A phenylalanine on a loop, with a leucine beside it, marks the binding site on this pentapeptide repeat-containing protein from a Chitinophagaceae bacterium. The binder is a helical miniprotein of 65 residues. The structures and binding effects described here may be plausible, but all are computed and none is measured.

Target sequence: MGGKFTEDQKFNGIDYTKEKFETGEYEYCEFNNCNFAGVNLSDSNFVECIFTGCNITNCKVTNVTFNNVKFVESKVIGINFENCNEFLFSVSFDNCTLNFSSFYKRSLKKTVFDHSVLQETDFTDADLSGSSFNKCNLHLTKFENTNLEKADFRTSFNYALNPEQNKIKKAKFSIDGLAGLLVKYDIVVS

Starting binder: NIYEEASDAANAQAFKFLRTGTQEDKEEAIRLAENVLRMNKDRTDDDADLQNDKAHQILGMAYAQ

The two are predicted to dock like this:
């Protein structure tokens, strides 16, 4: 059992590039307008935490626990979530930028992405069954060998995914977005 | 609803066991996870499936300790 246990605390406006972030267990904590850019978060546990207005660009997340963690209005750029602890992994994103982050081989069943930008986010081999991408920009989002069964793309845009390389049974698409399933055929849609 | 409450209780106890390491907390985590599976025995919806997946992760973790 490593690190300090912290419960029900609020951390506001802290610049962790200048102040040491203490490795530990954080439960029901709020991190508001904090700067984690490039910080090594390895081995910390976050349970029922909320990150609002935070910059977590390029954090190292080796063996980090994220359970029921919500990111709001945050930069979640270049994060390799496949390096996180798999035990009860659960995250959601609202008004976030997830560019260049990876969920390679991660289970994300029923995960919610809301009003977020996922440019070059990697979902290769991930399980996104039942997930929703509400009003998300999916430009260059990578879906390869991804379980998208029942996933909801009806309000997302700019996606391209190959139906032959992904499980899309009962996935929901808007009529306006269907061309995103045909990009591999290099057709002209007017 | 009572199904979400049971699942949440099992999850919270699992992290408590990981923090404390006691046999008492281990046995309670197992009991709560098994209760989730019992309550969901006849359910086939996606919420039950996710709750059962989490319960199985808890049982796997507890027996590996």
């Amino acid at each position: 059992m490593g690190g300090k246990f912290t419960e029900d605390q609020k951390f506001n406006g802290i610049d962790y590039t200048k102040e040491k972030f203490e490795t530990g267990e954080y439960e029901y904590c709020e991190f508001n307008n904090c700067n984690f850019a490039g910080v090594n978060l390895s081995d910390s546990n976050f349970v029922e935490c909320i990150f609002t207005g935070c910059n977590i660009t390029n954090c190292k997340v080796t063996n980090v626990t994220f359970n029921n963690v919500k990111f709001v209005e945050s930069k979640v750029i270049g994060i390799n979530f496949e390096n996180c602890n798999e035990f009860l992994f659960s995250v959601s994103f609202d008004n976030c930028t997830l560019n260049f982050s990876s969920f390679y081989k991660r289970s994300l069943k029923k995960t919610v992405f809301d009003h977020s930008v996922l440019q070059e986010t990697d979902f290769t081999d991930a399980d996104l069954s039942g997930s929703s991408f509400n009003k998300c920009n999916l430009h260059l989002t990578k879906f390869e060998n991804t379980n998208l069964e029942k996933a909801d793309f009806r309000t997302s845009f700019n996606y391209a995914l190959n139906p032959e390389q992904n499980k899309i049974k009962k996935a929901k698409f808007s009529i306006d977005g269907l061309a995103g399933l045909l990009v591999k055929y290099d057709i002209v849609v007017s | 609803n009572i199904y979400e409450e049971a699942s949440d209780a099992a999850n919270a106890q699992a992290f408590k066991f990981l923090r404390t390491g006691t046999q008492e907390d281990k046995e309670e985590a197992i009991r709560l996870a098994e209760n989730v599976l019992r309550m969901n025995k006849d359910r086939t919806d996606d919420d039950a499936d996710l709750q059962n997946d989490k319960a199985h992760q808890i049982l796997g973790m507890a027996y590996a300790q």

The loop pair is target F87 and L88. In the starting model, binder helices 1 and 3 both meet it, with F15 also reaching the neighbouring strands, while binder D46 and D47 form salt bridges to target K150 and K110. Each round edits the parent, the best binder so far.

With F15R and D46E in place in round 1, predicted binding is far weaker than for the parent. No reliable pose emerges. The parent's F15 lies against target V47, T65, N67, F87 and L88, a largely nonpolar patch that probably suits a charged arginine poorly, although the longer acid at 46 may also contribute.

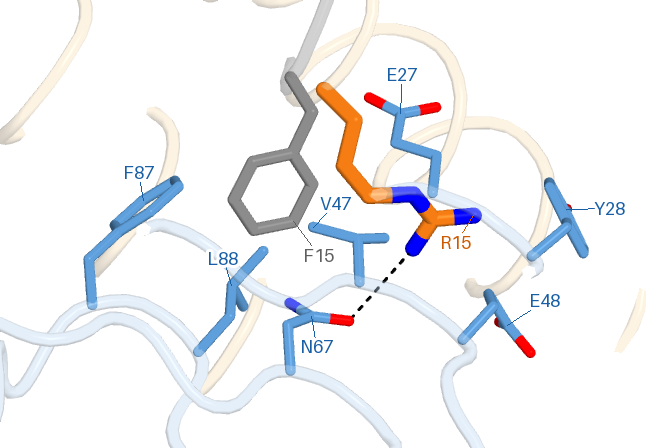
F15R is shown near target V47, N67, F87 and L88, with the old side chain gray, the new one orange and target residues blue. Each close-up shows one of several predicted models, with close polar atoms joined by dashes; a bond that most other predictions lack is treated as absent in the text.

The round 2 variant, F15W with D47Q, has much lower computed affinity. The tryptophan hydrogen-bonds to target N67 and, like binder L18, now reaches target M1, but it loses L88. Neutral Q47 gives up the salt bridge and only grazes target K110. The new contacts apparently fail to offset these losses.

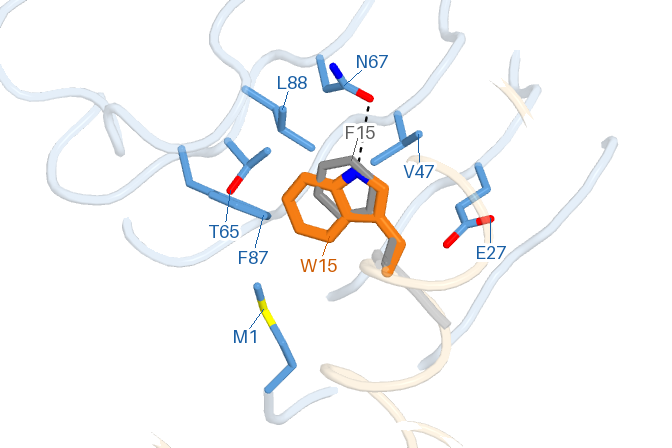
F15W is shown with target M1, V47, T65, N67, F87 and L88.

For N11T and K16R in round 3, the prediction is that binding goes up. On helix 1, N11 only brushes target L88, whereas T11 rests against it, and binder I58 also gains contact with L88. Position 16 has no steady partner before or after. The threonine's methyl group plausibly helps enclose the leucine, though neither edit is tested alone. Both enter the parent.

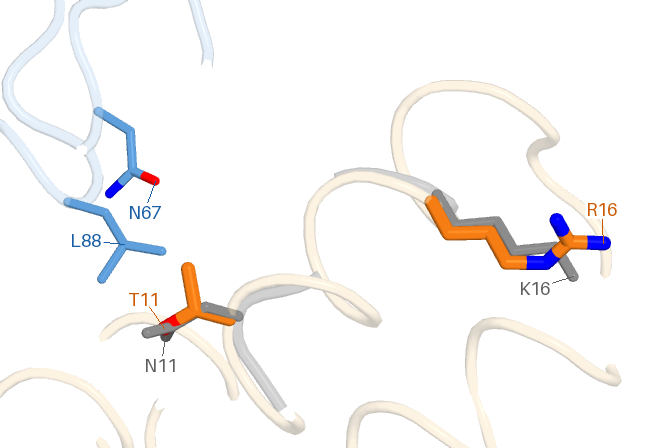
N11T and K16R are shown with target N67 and L88.

Round 4 introduces T11V and A12K, and the predicted outcome is a large loss of affinity. The complex cannot be modelled with confidence. Valine matches the shape of the threonine beside target L88 but lacks its hydroxyl, while lysine adds bulk and charge at a position with no steady target contact. The cause remains unresolved.

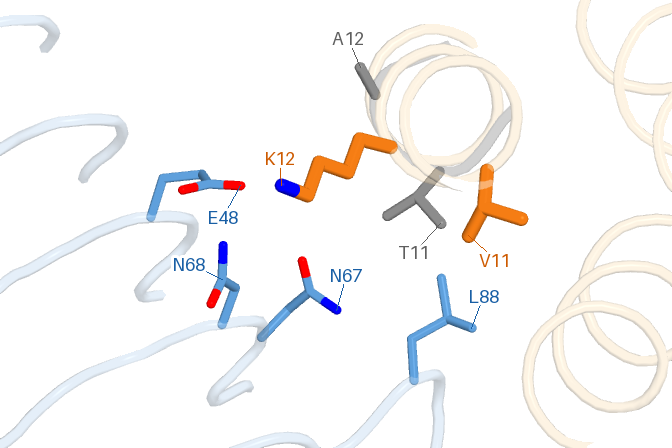
T11V and A12K are laid onto the parent's pose near target E48, N67, N68 and L88.

Were the binder to take on T11I and D46E, as in round 5, the expected result would be a steep loss of binding. Again the pose is uncertain. Isoleucine, like valine, removes the hydroxyl near target L88, which hints that greater hydrophobicity does not help there. Glutamate also lengthens a side chain that already pairs with target K150.

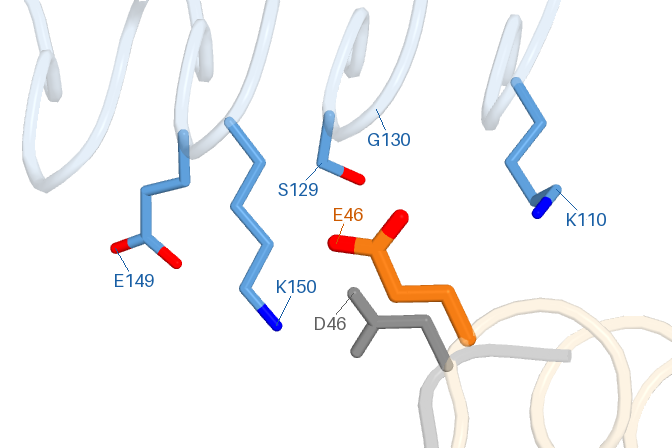
D46E is laid onto the parent's pose near target K110, E149 and K150.

With F15T and L18W in round 6, modelled binding is much weaker. T15 keeps target V47 and hydrogen-bonds to N67 but loses T65, F87 and L88. W18 retains the leucine's contact with target F87 and adds T65, and binder R19 gains a salt bridge to target E27. Even so, a larger neighbour seems unable to replace the ring at 15.

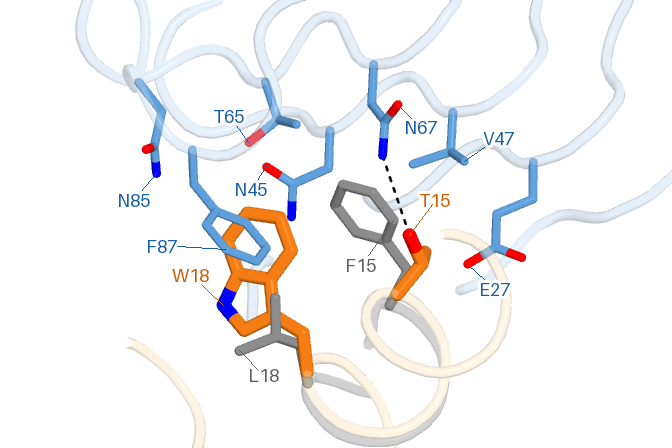
F15T and L18W are shown with target E27, V47, T65, N67 and F87.

Round 7's variant, R19I with D46E, has far lower predicted affinity. I19 touches target F5 as the arginine does, and E46 preserves the salt bridge to target K150, so the contacts do not explain the drop. Losing a positive charge near target E25 and E27 is one possibility. D46E is another, since it recurs in rounds 1 and 5.

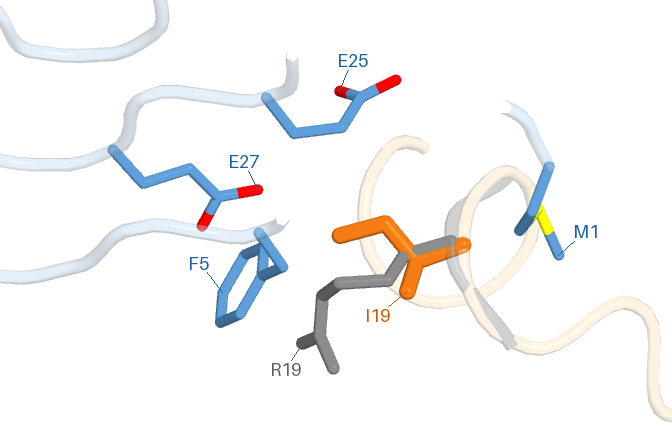
R19I is shown with target M1, F5, E25 and E27.

For L18A and D47E in round 8, the computed call is that binding goes down. Alanine loses the leucine's contact with target F87 and only skims M1. E47 keeps the negative charge but no longer forms the salt bridge to target K110, suggesting that side-chain length matters as well as charge.

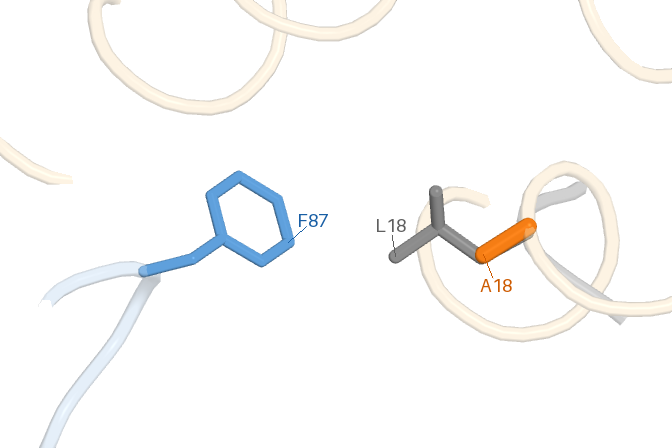
L18A is shown with target F87.

Round 9 combines F15Y and R19F, for a large predicted loss of affinity. No dependable pose is obtained. Tyrosine adds a hydroxyl to the ring that covers the target's central patch, and phenylalanine removes the charge beside target F5. Either could disturb the seating of helix 1.

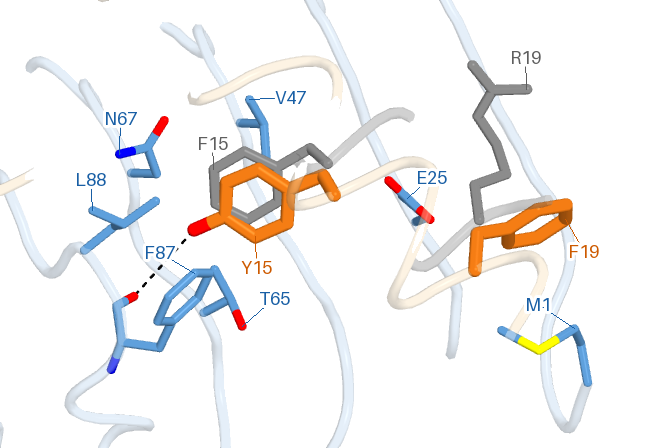
F15Y and R19F are shown with target E25, V47, N67, F87 and L88.

Adopting R19F and D47H in round 10 would bring an expected loss of binding. F19 keeps target F5 and adds M1, while H47 touches target K110 without the aspartate's salt bridge. Nonpolar contact appears to be a poor trade for the charges. The milder decline than in round 9 casts suspicion on F15Y there.

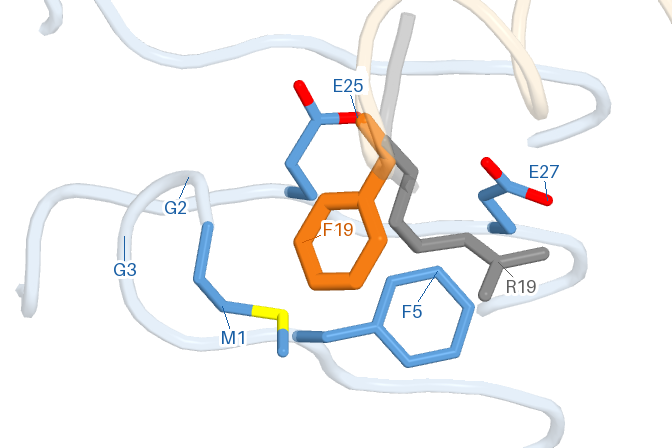
R19F is shown with target M1, F5, E25 and E27.

With F15M and D47W in round 11, binding is predicted to be far weaker. Methionine keeps most of the phenylalanine's partners but loses target T65, and W47 leans on target K110 with no charge to pair. Binder R19 gains a salt bridge to target E27, and I58 reaches target F87. These gains seem not to compensate for the lost ring and acid.

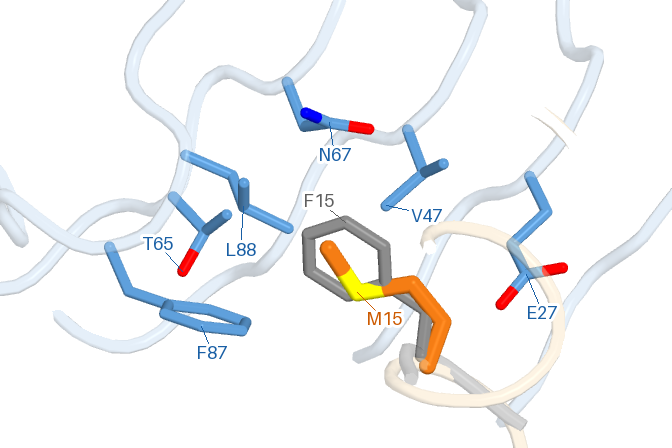
F15M is shown with target V47, T65, N67, F87 and L88.

The round 12 variant, R19Y with K54F, has lower modelled affinity. Y19 still meets target F5, and on helix 3 F54 keeps the lysine's contact with target L88 and adds S90. The contacts offer no explanation, although both edits remove a positive charge.

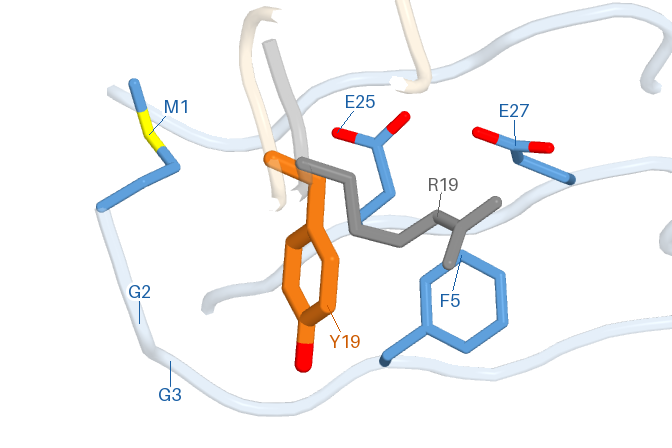
R19Y is shown with target F5, E25 and E27.

For A14P and G21S in round 13, the prediction is that binding goes sharply down. The variant has no trustworthy pose. In the parent, A14 only grazes target F87, and G21, in a loop, only grazes target M1. Proline inside helix 1 probably distorts the backbone next to F15, and serine may restrict the loop.

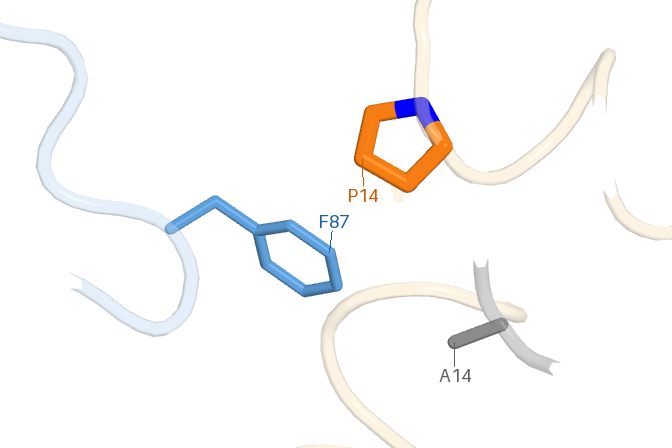
A14P is laid onto the parent's pose beside target F87.

Round 14 pairs R19Y with D47E, and the computed outcome is a loss of affinity. The tyrosine lies against target F5 and now E25, but it cannot offer that acid a countercharge. As in round 8, E47 makes only slight contact with target K110, so the missing salt bridge is a likely contributor.

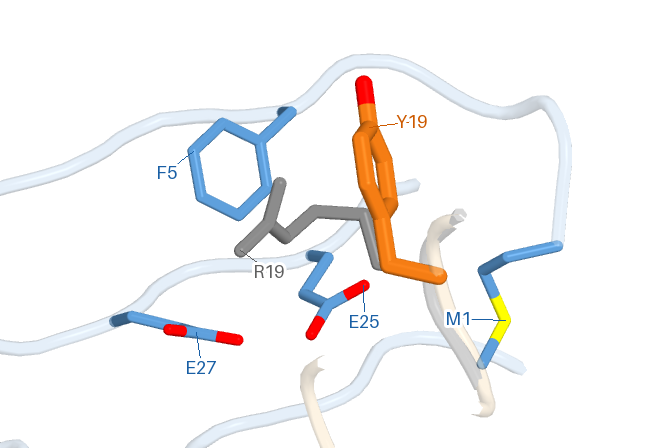
R19Y is shown with target M1, F5, E25 and E27.

Taking on F15Y and I58M in round 15 would cause a large predicted loss of binding. Y15 retains every partner of F15 and adds target M1, and M58 touches target L88 as the isoleucine does. The contacts do not account for the result. A cost of burying the tyrosine hydroxyl would fit both this round and round 9.

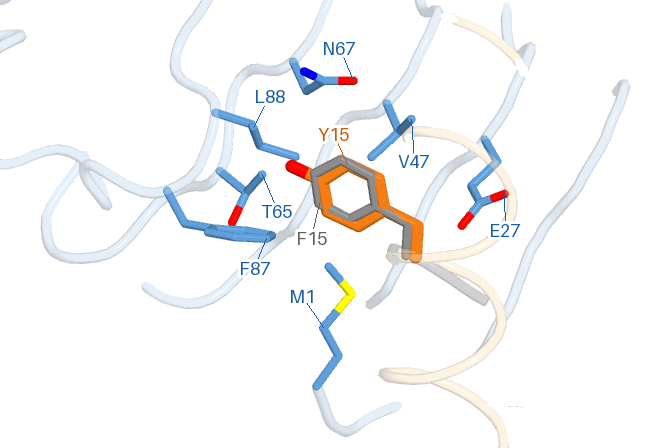
F15Y is shown with target M1, V47, T65, N67, F87 and L88.

With L18F and I58D in round 16, expected binding is much weaker. The model settles on no reliable pose. The parent's L18 and I58 flank the target loop, touching F87 and L88 respectively. Aspartate probably suits a leucine neighbour poorly, and the ring at 18 may crowd F87.

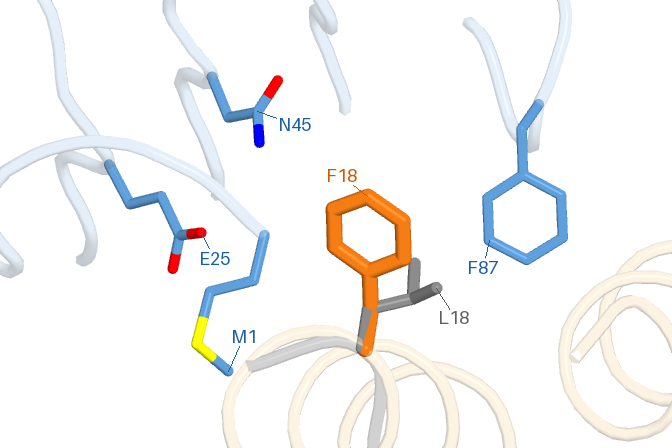
L18F is laid onto the parent's pose near target M1, N45 and F87.

The round 17 variant, E5P with K54R, has higher predicted affinity. Binder position 5 has no steady target contact before or after, and R54 lies against target L88 as the lysine does, so these contacts leave the gain unexplained. Proline is often tolerated near the start of a helix, and arginine keeps the charge that K54F removes. Both edits are carried forward.

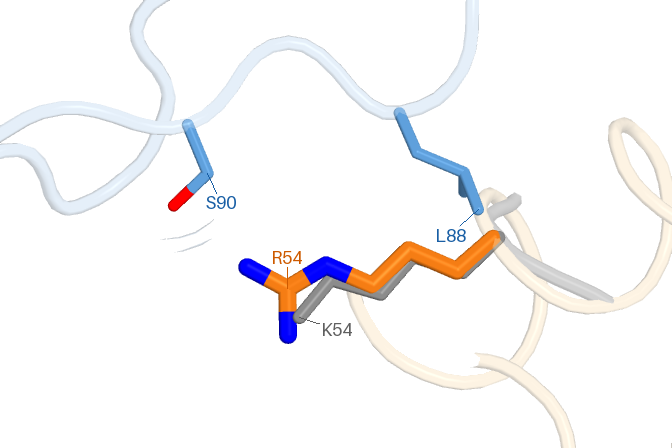
K54R is shown with target L88 and S90.

This variant is the best design overall and is predicted to bind better than the starting binder, with a confidently modelled interface. It carries E5P, N11T, K16R and K54R.

Final binder: NIYEPASDAATAQAFRFLRTGTQEDKEEAIRLAENVLRMNKDRTDDDADLQNDRAHQILGMAYAQ

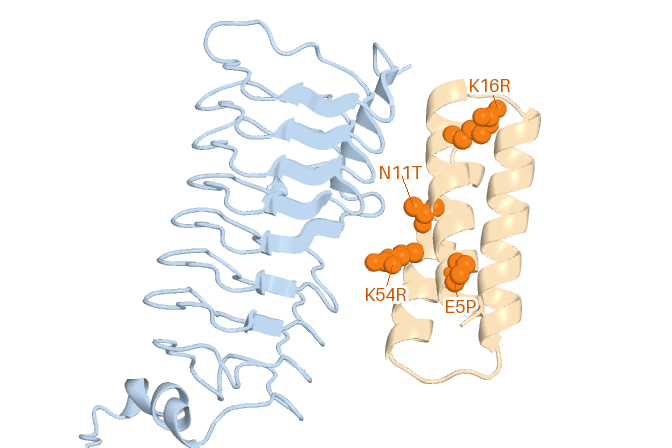
The final complex shows the target in pale blue, the binder in pale orange and the side chains changed from the start as orange spheres.

The predictions favor a binder that encloses target F87 and L88 between its helices, although paired edits make each single-position preference an inference. Binder position 15 is best served by phenylalanine, which spans this pair and target V47, T65 and N67. Binder L18 and M61 give target F87 flexible nonpolar neighbours, while T11, I58 and the long stem of R54 surround target L88. Binder Q57 touches both and hydrogen-bonds to the L88 backbone.

At the rim, the models favor complementary charges. Binder R19 rests on target F5 and pairs with E27, and the aspartates at 46, 47 and 49 pair with target K150, K110 and K109, with binder L50 also against K110. The predictions argue against replacing F15, even with another aromatic, resizing L18, putting valine or isoleucine at 11, or removing the charge at 19. They also discourage lengthening the acids at 46 and 47, neutralizing 47, and placing an acid at 58 or a proline in the middle of helix 1.